The surface this binder covers is a stretch of β-strands and adjoining loops on its target, a single-stranded DNA-binding protein from Gammaproteobacteria.

Target sequence: MASRGINKVILVGNLGQDPEVRYMPNSNAVTTLSIATSESWRDKQTGEMKEQTEWHRVVLFGKLAEVASEYLRKGSQVYIEGQLRTRKWQDQHGQDRYSTEVVVNVNGSMQMLGSRQHSGSPSSDRKA

Starting binder: PHFETFEEYAAWGLRMMLAIWALRDLADELKENGLASKETVQAMYDRVAAMEDEYYEARDEWAAR

Structure prediction before any mutation:
């Protein structure tokens, strides 16, 4: 298949804050999430467990934006299928800068995951 | 910034990314709607760039630990 390539991102992670929702002039909702994904592994030399996290900006459009804004909260776990979108801009010295986010529209999906312990209230959440 | 624990690094990273995204979004909105001078919008972008530099330097330092 002489394809133009694949632009697909899959994330499973937890929200760092409540969703931020906005409405466009045509009344369509746009919701932005901050999602943490973390990886841990055992260091082969020391035997210690190491951990790293990445924060992702996820922007949802349409009905998924409305659902996300209504039902997700800080700490919620979510499954995301979206695509990368990168925008170039320049600083005052002419140096290129890039902003990348994950966009979820009609070709993507979002699913709330409710089976983890941090989804419960007193079991606290995340950070501890 | 200097971090003792993963939790401190992760929390700082979230705060920085949220601030970077918010300032850039505001600058974009002001520029697109003509609500601020070109000089003001550019100063906001320059601040975003400085914050991004700080974030990535700290991330690289953390990864090297």
């Amino acid at each position: 298949m002489a394809s133009r390539g694949i632009n697909k991102v899959i994330l499973v992670g937890n929200l760092g804050q409540d969703p931020e929702v906005r409405y466009m002039p045509n009344s369509n909702a746009v919701t932005t999430l901050s999602i943490a994904t973390s990886e841990s592994w055992r260091d082969k030399q020391t035997g210690e467990m190491k951990e790293q996290t990445e924060w992702h900006r996820v922007v949802l459009f349409g009905k998924l934006a409305e659902v996300a804004s209504e039902y997700l909260r800080k700490g919620s776990q979510v499954y995301i299928e979206g695509q990368l979108r990168t925008r170039k801009w320049q600083d005052q010295h002419g140096q290129d800068r890039y902003s990348t986010e994950v966009v979820v529209n009609v070709n993507g999906s979002m699913q709330m995951l409710g089976s983890r312990q941090h989804s419960g209230s007193p079991s606290s959440d995340r950070k501890a | 910034p200097h971090f003792e624990t993963f939790e401190e690094y992760a929390a700082w990273g979230l705060r920085m990314m949220l601030a970077i995204w918010a300032l850039r979004d505001l600058a974009d909105e002001l520029k697109e709607n003509g609500l601020a001078s070109k000089e003001t919008v550019q100063a906001m972008y320059d601040r975003v760039a400085a914050m991004e530099d700080e974030y990535y330097e700290a991330r690289d330092e953390w990864a090297a630990r």

All structures and outcomes here come from computation, not experiment. Each mutant is a binder made from, and compared with, the best design so far, called the reference.

## Mutant 1

Arg24→Leu alters helix 1 of the starting design, which has no reliably modelled placement on the target. Is weaker binding predicted for this mutant?

Result: No, far better binding is predicted, and this mutant becomes the reference. Leu24 rests against target Arg87 and Trp89. It probably offers the tryptophan a hydrophobic partner while removing a positive charge beside the arginine.

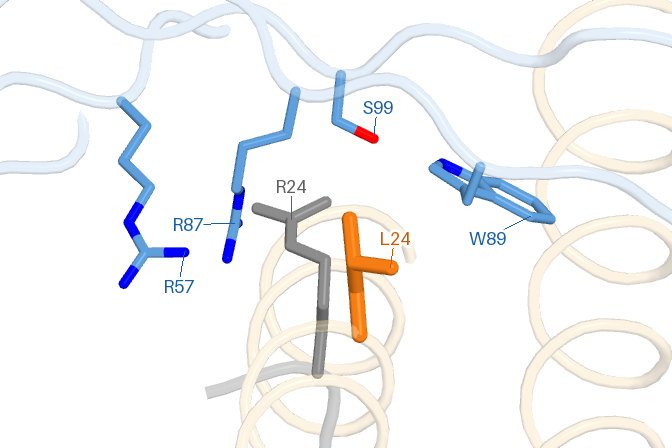
Arg24→Leu near target Arg57, Arg87, Trp89 and Ser99, with the old side chain gray, the new one orange and target residues blue. Only one of the repeated predictions is pictured each time, with dashes for its possible hydrogen bonds; a bond that most other predictions lack is treated as absent in the text.

## Mutant 2

Leu18 lies against target Gln17, Asp25 forms salt bridges with target Arg57 and Arg87, and Ala49 touches target Trp89 while its backbone hydrogen-bonds to Arg97. Is Leu18→Ser + Asp25→Tyr + Ala49→Met predicted to out-bind the reference?

Result: No, it is predicted to fall far short, with no dependable pose. Losing Asp25's charge may matter, but the three effects cannot be separated.

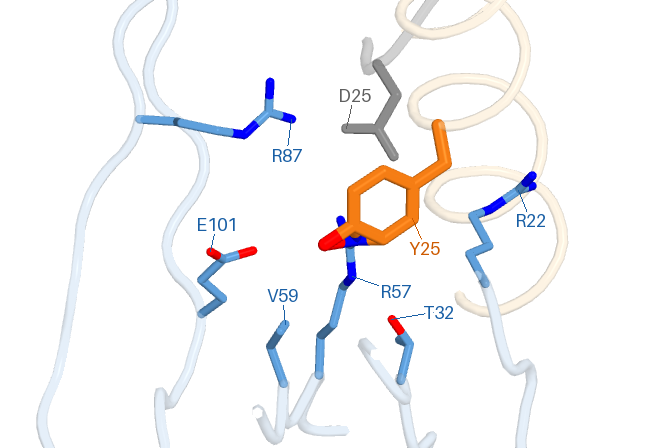
Asp25→Tyr near target Arg57, Arg87 and Glu101.

## Mutant 3

Ala49→Trp enlarges the small helix 2 residue beside target Trp89 and Arg97. Does predicted affinity go up or down?

Result: Down, sharply. The binder no longer docks convincingly, probably because the indole ring cannot fit where a methyl group did.

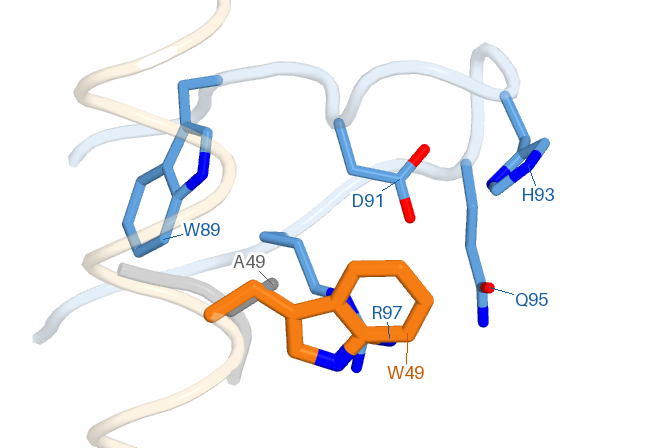
Ala49→Trp near target Trp89, Asp91 and Arg97.

## Mutant 4

Glu52, in helix 2, leans on target Trp89 and forms a salt bridge with Arg97. Is Glu52→Lys predicted to be better, worse or tied?

Result: Far worse, with no trustworthy pose. Reversing the charge likely turns attraction to target Arg97 into repulsion.

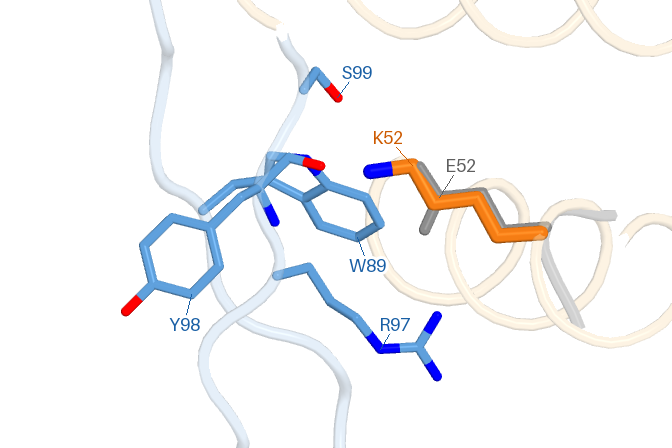
Glu52→Lys, overlaid on the reference's pose, near target Trp89, Arg97 and Ser99.

## Mutant 5

Ala49→Glu puts an acid in place of the alanine touching target Trp89 and Arg97. Is it harmful or helpful to the modelled complex?

Result: Very harmful. Glu49 gains a salt bridge with target Arg97, and binder Gln42 meets target Gln92. However, position 49 leaves target Trp89 and sits near the like-charged Asp91. Together with the tryptophan mutant, this suggests the site needs a small residue.

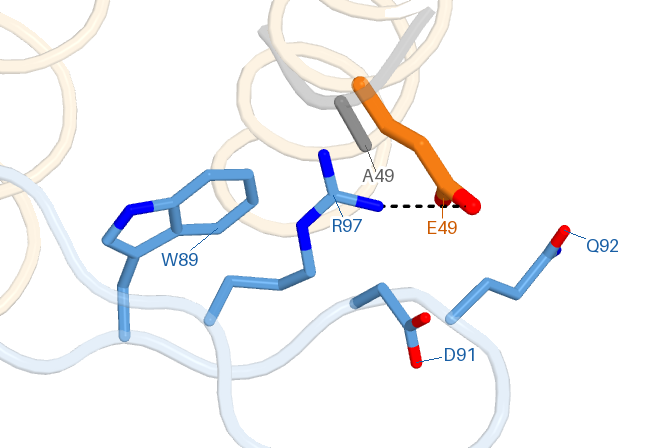
Ala49→Glu near target Trp89, Asp91 and Arg97.

## Mutant 6

Trp21, in helix 1, lies against target His56 and Arg57. Would you expect Trp21→Gln to weaken predicted binding?

Result: Yes, much weaker binding is predicted, and the pose becomes uncertain. Glutamine presumably cannot replace the broad aromatic face, a good partner for arginine.

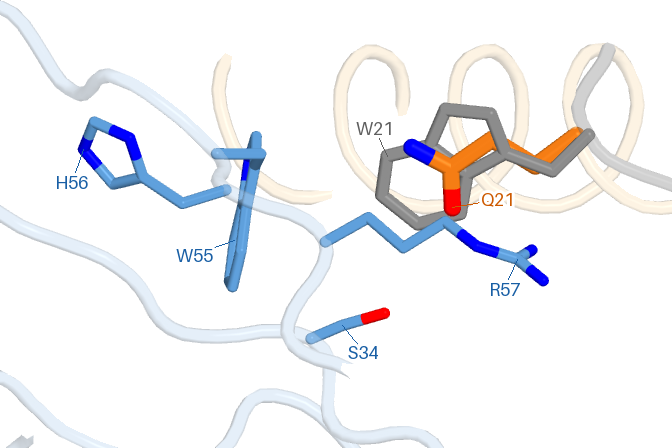
Trp21→Gln near target Trp55, His56 and Arg57.

## Mutant 7

Asp53, in helix 2, forms a salt bridge with target Arg97. Can Asp53→Val beat the reference?

Result: No, its predicted binding is far weaker. Val53 only grazes target Arg97, and binder Ala49 loses its backbone hydrogen bond to that residue. The missing negative charge is the likely cause.

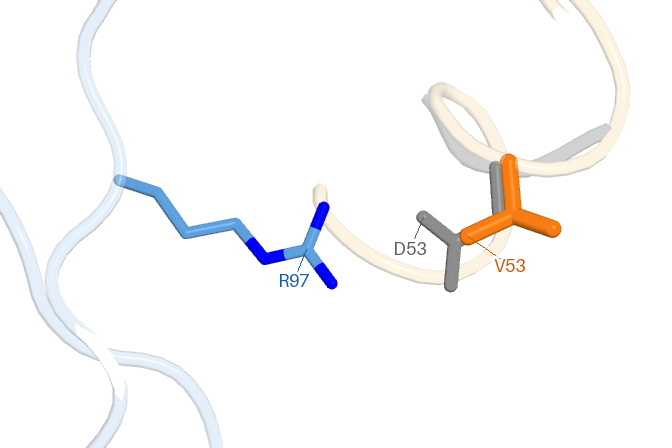
Asp53→Val near target Arg97.

## Mutant 8

Asp53→Gln swaps the same partner of target Arg97 for a neutral, polar residue. Which way does predicted affinity move?

Result: Down. Gln53 makes no lasting target contact, Ala49 again loses its hydrogen bond, and binder Glu52 stops leaning on target Trp89. Polarity alone seems no substitute for charge.

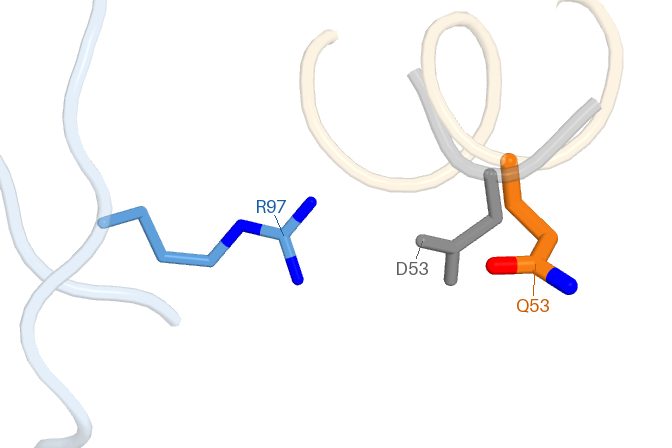
Asp53→Gln near target Arg97.

## Mutant 9

Arg59, in helix 2, has a backbone hydrogen bond to target Gln52 and a salt bridge with target Glu54. How would you tag the prediction for Arg59→Leu: better, worse or tie?

Result: Worse, by a wide margin. Leu59 merely brushes target Gln52. Both polar links disappear, which may contribute.

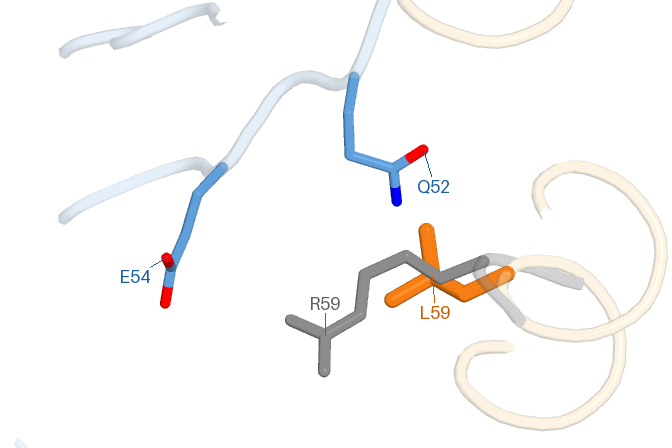
Arg59→Leu near target Gln52 and Glu54.

## Mutant 10

Ala63, near the end of helix 2, scarcely reaches target Trp41 and Gln52. Does Ala63→Met help or harm predicted binding?

Result: It helps, and this mutant becomes the reference. Met63 settles against both target residues, its longer side chain probably filling a gap. Binder Arg59 loses both polar links here too, so their loss alone does not explain the previous outcome.

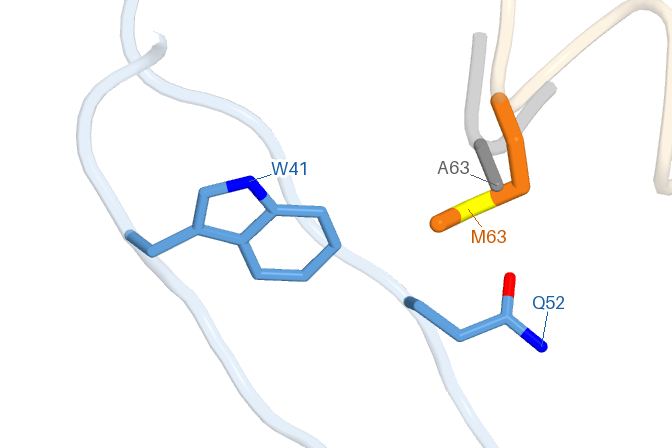
Ala63→Met near target Trp41 and Gln52.

## Mutant 11

In helix 2, Gln42 hydrogen-bonds to the backbone of target Gln90, Asp46 touches target Gln92 and bonds to its backbone, and Glu52 engages target Trp89 and Arg97. Is weaker binding predicted for Gln42→Trp + Asp46→Glu + Glu52→Ala?

Result: Yes, far weaker binding is predicted. Trp42 and Ala52 find no stable partners, Glu46 touches target Gln92 without the hydrogen bond, and Ala49 loses its bond to target Arg97. These losses probably add up, though their shares are unknown.

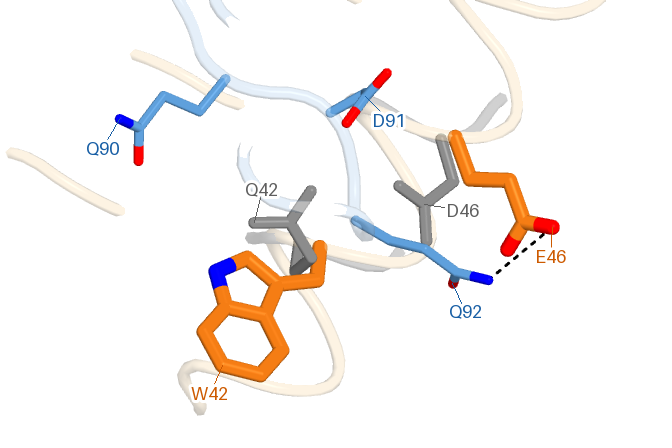
Gln42→Trp + Asp46→Glu near target Gln90, Asp91 and Gln92.

## Mutant 12

In helix 1, Phe6 lies along target Glu51, Gln52 and Thr53, and Met17 grazes target Trp55. Met63 rests on target Trp41 and Gln52. Can Phe6→Asn + Met17→Glu + Met63→Ile outdo the reference?

Result: Yes, it is predicted to, and it becomes the reference. Asn6 stays against target Glu51 and Gln52 and hydrogen-bonds to the backbone and side chain of Thr53. Glu17 bonds to target Ser34 and presses on Trp55, while Ile63 keeps only target Gln52.

Binder Trp21 shifts from target Trp55 and His56 toward Arg87 and Ser99, Ala10 gains target Thr53, and Tyr9 loses a hydrogen bond to target Gln52. The new polar pairings may explain the gain, but no single substitution can be credited.

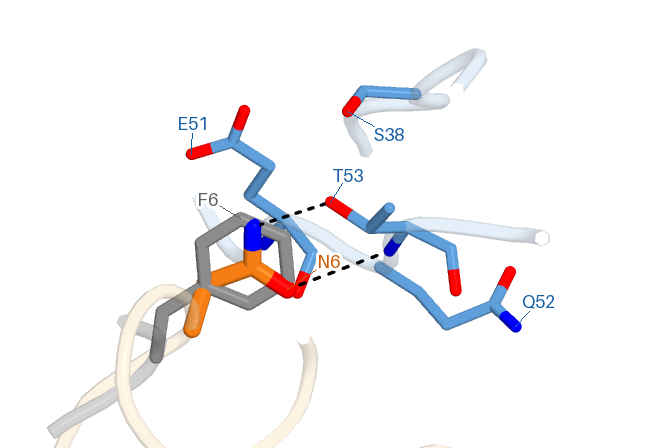
Phe6→Asn near target Ser38, Glu51, Gln52 and Thr53.

## Mutant 13

Glu17 contacts target Ser34 and Trp55, Leu18 touches target Gln17, and Asp25 pairs with target Arg57 and Arg87. Does Glu17→Lys + Leu18→Ile + Asp25→Asn push predicted affinity up or down?

Result: Down. Lys17 hardly meets target Trp55, Ile18 keeps target Gln17, and Asn25 trades two salt bridges for a hydrogen bond to target Arg87. Binder Trp21 slips off target Arg87, Ser99 and Thr100 toward His56, although Ala49 regains its bond to target Arg97. Together the substitutions make the binder more positive, which probably suits this arginine-rich surface poorly.

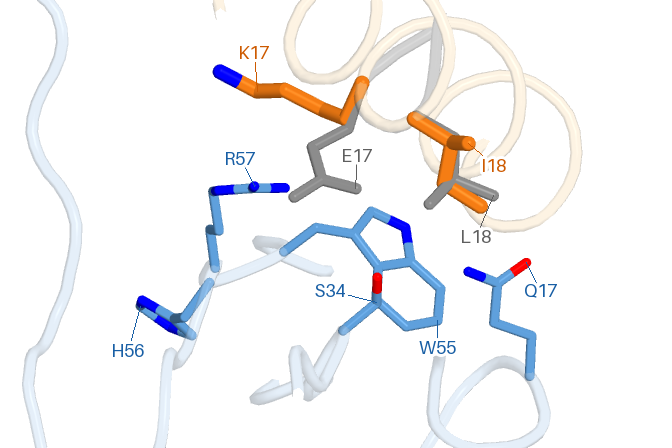
Glu17→Lys + Leu18→Ile near target Gln17, Ser34 and Trp55.

## Mutant 14

Arg65, the binder's last residue, only skims target Asp43 and Lys50. Is Arg65→Leu expected to be better, worse or tied?

Result: About tied, so the reference stays. Leu65 skims the same pair, suggesting that this position contributes little.

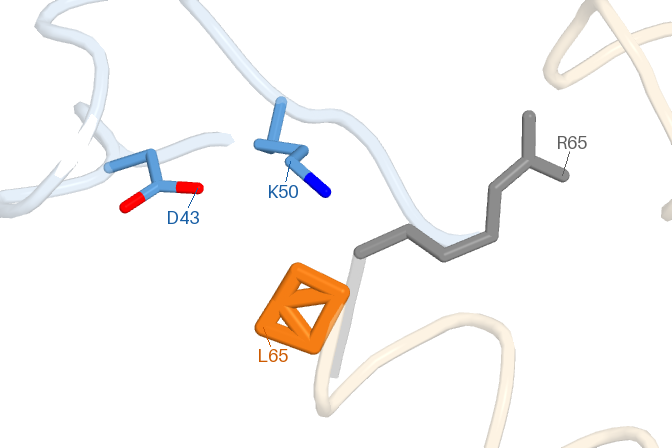
Arg65→Leu near target Asp43 and Lys50.

## Mutant 15

Asp53→Tyr puts an aromatic ring in place of the acid paired with target Arg97. Is that helpful or harmful to the modelled complex?

Result: Harmful. Tyr53 has no persistent target contact. As with valine and glutamine, losing the salt bridge is the likely reason.

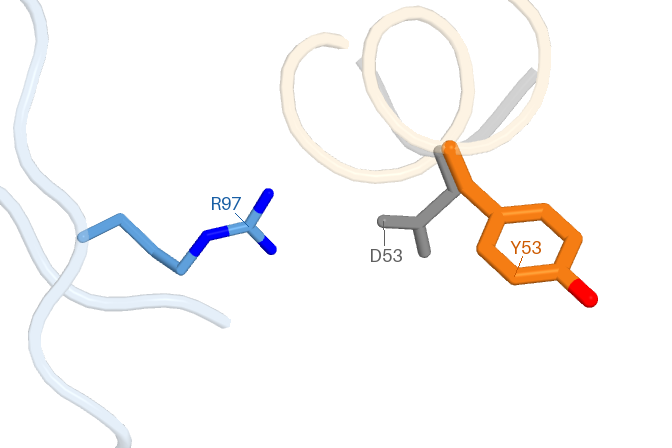
Asp53→Tyr near target Arg97.

## Mutant 16

Leu24 rests on target Trp89. Is the Leu24→Thr mutant expected to bind less well?

Result: Yes, far less well by prediction, and no convincing pose remains. Threonine is probably too short and polar to cover the tryptophan. Of the three residues seen here, only leucine supports a clear pose.

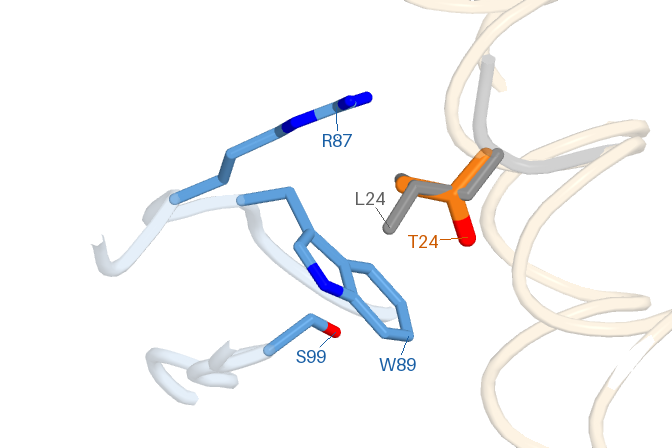
Leu24→Thr, overlaid on the reference's pose, near target Arg87, Trp89 and Ser99.

## Mutant 17

Glu17 contacts target Ser34 and Trp55, Trp21 spans target Arg57, Arg87, Ser99, Thr100 and Glu101, and Val48 touches target Trp89. Is Glu17→Trp + Trp21→His + Val48→Ile predicted to out-bind the reference?

Result: No, it is predicted to fall short. Trp17 lies along target Trp55, His56 and Arg57 without the bond to Ser34, His21 keeps only target Arg57, and Ile48 stays on target Trp89. Binder Ala49 regains its bond to target Arg97, while Glu52 loses one to target Ser99. The smaller ring at position 21 is a plausible cause, though it is not tested alone.

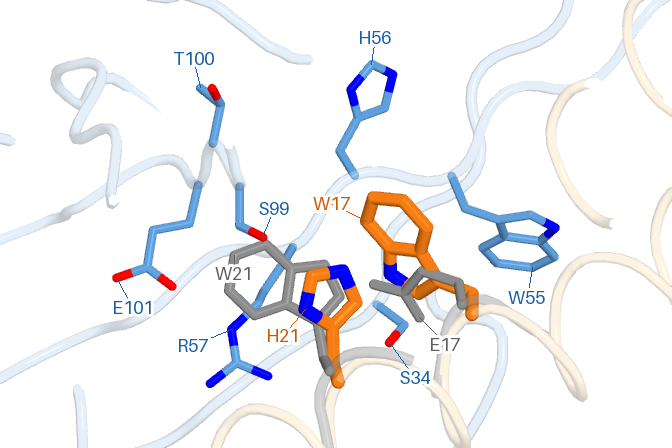
Glu17→Trp + Trp21→His near target Ser34, Trp55, His56, Arg57 and Ser99.

## What this target wants

The best design is mutant 12, carrying Phe6→Asn + Met17→Glu + Arg24→Leu + Ala63→Ile. It has a confidently modelled interface and far better predicted binding than the start.

Final binder: PHFETNEEYAAWGLRMELAIWALLDLADELKENGLASKETVQAMYDRVAAMEDEYYEARDEWIAR

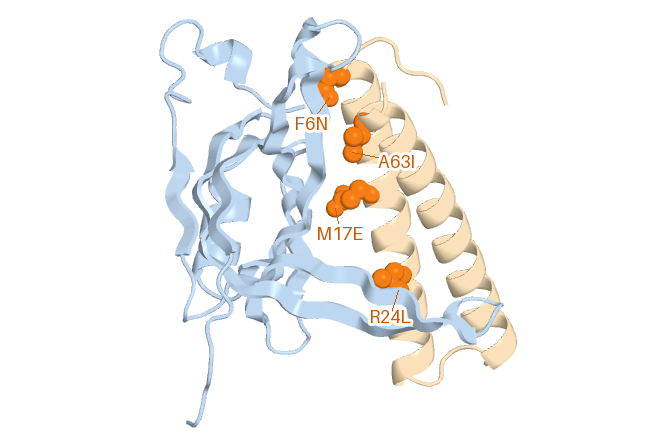
The final complex, with the target pale blue, the binder pale orange and side chains that differ from the start as orange spheres.

The predictions favor a hydrophobic cradle for target Trp89, formed by binder Leu24, Tyr45, Val48 and a small Ala49, with the large aromatic Trp21 lying against target Arg57 and Arg87. They also favor acids facing the target's arginines: Asp25 for Arg57 and Arg87, Asp28 for Arg87, and Glu52 and Asp53 for Arg97.

Around this core, binder Asn6, Glu17, Gln42 and Asp46 supply hydrogen bonds, though none is tested alone. Position 63 appears to benefit from a hydrophobic side chain long enough to reach target Gln52. Arg59 is best kept, for unclear reasons, while position 65 tolerates leucine.

The predictions argue against removing or reversing the acidic charges facing the arginines, enlarging Ala49, shrinking Trp21, or placing a charged or short polar residue at position 24.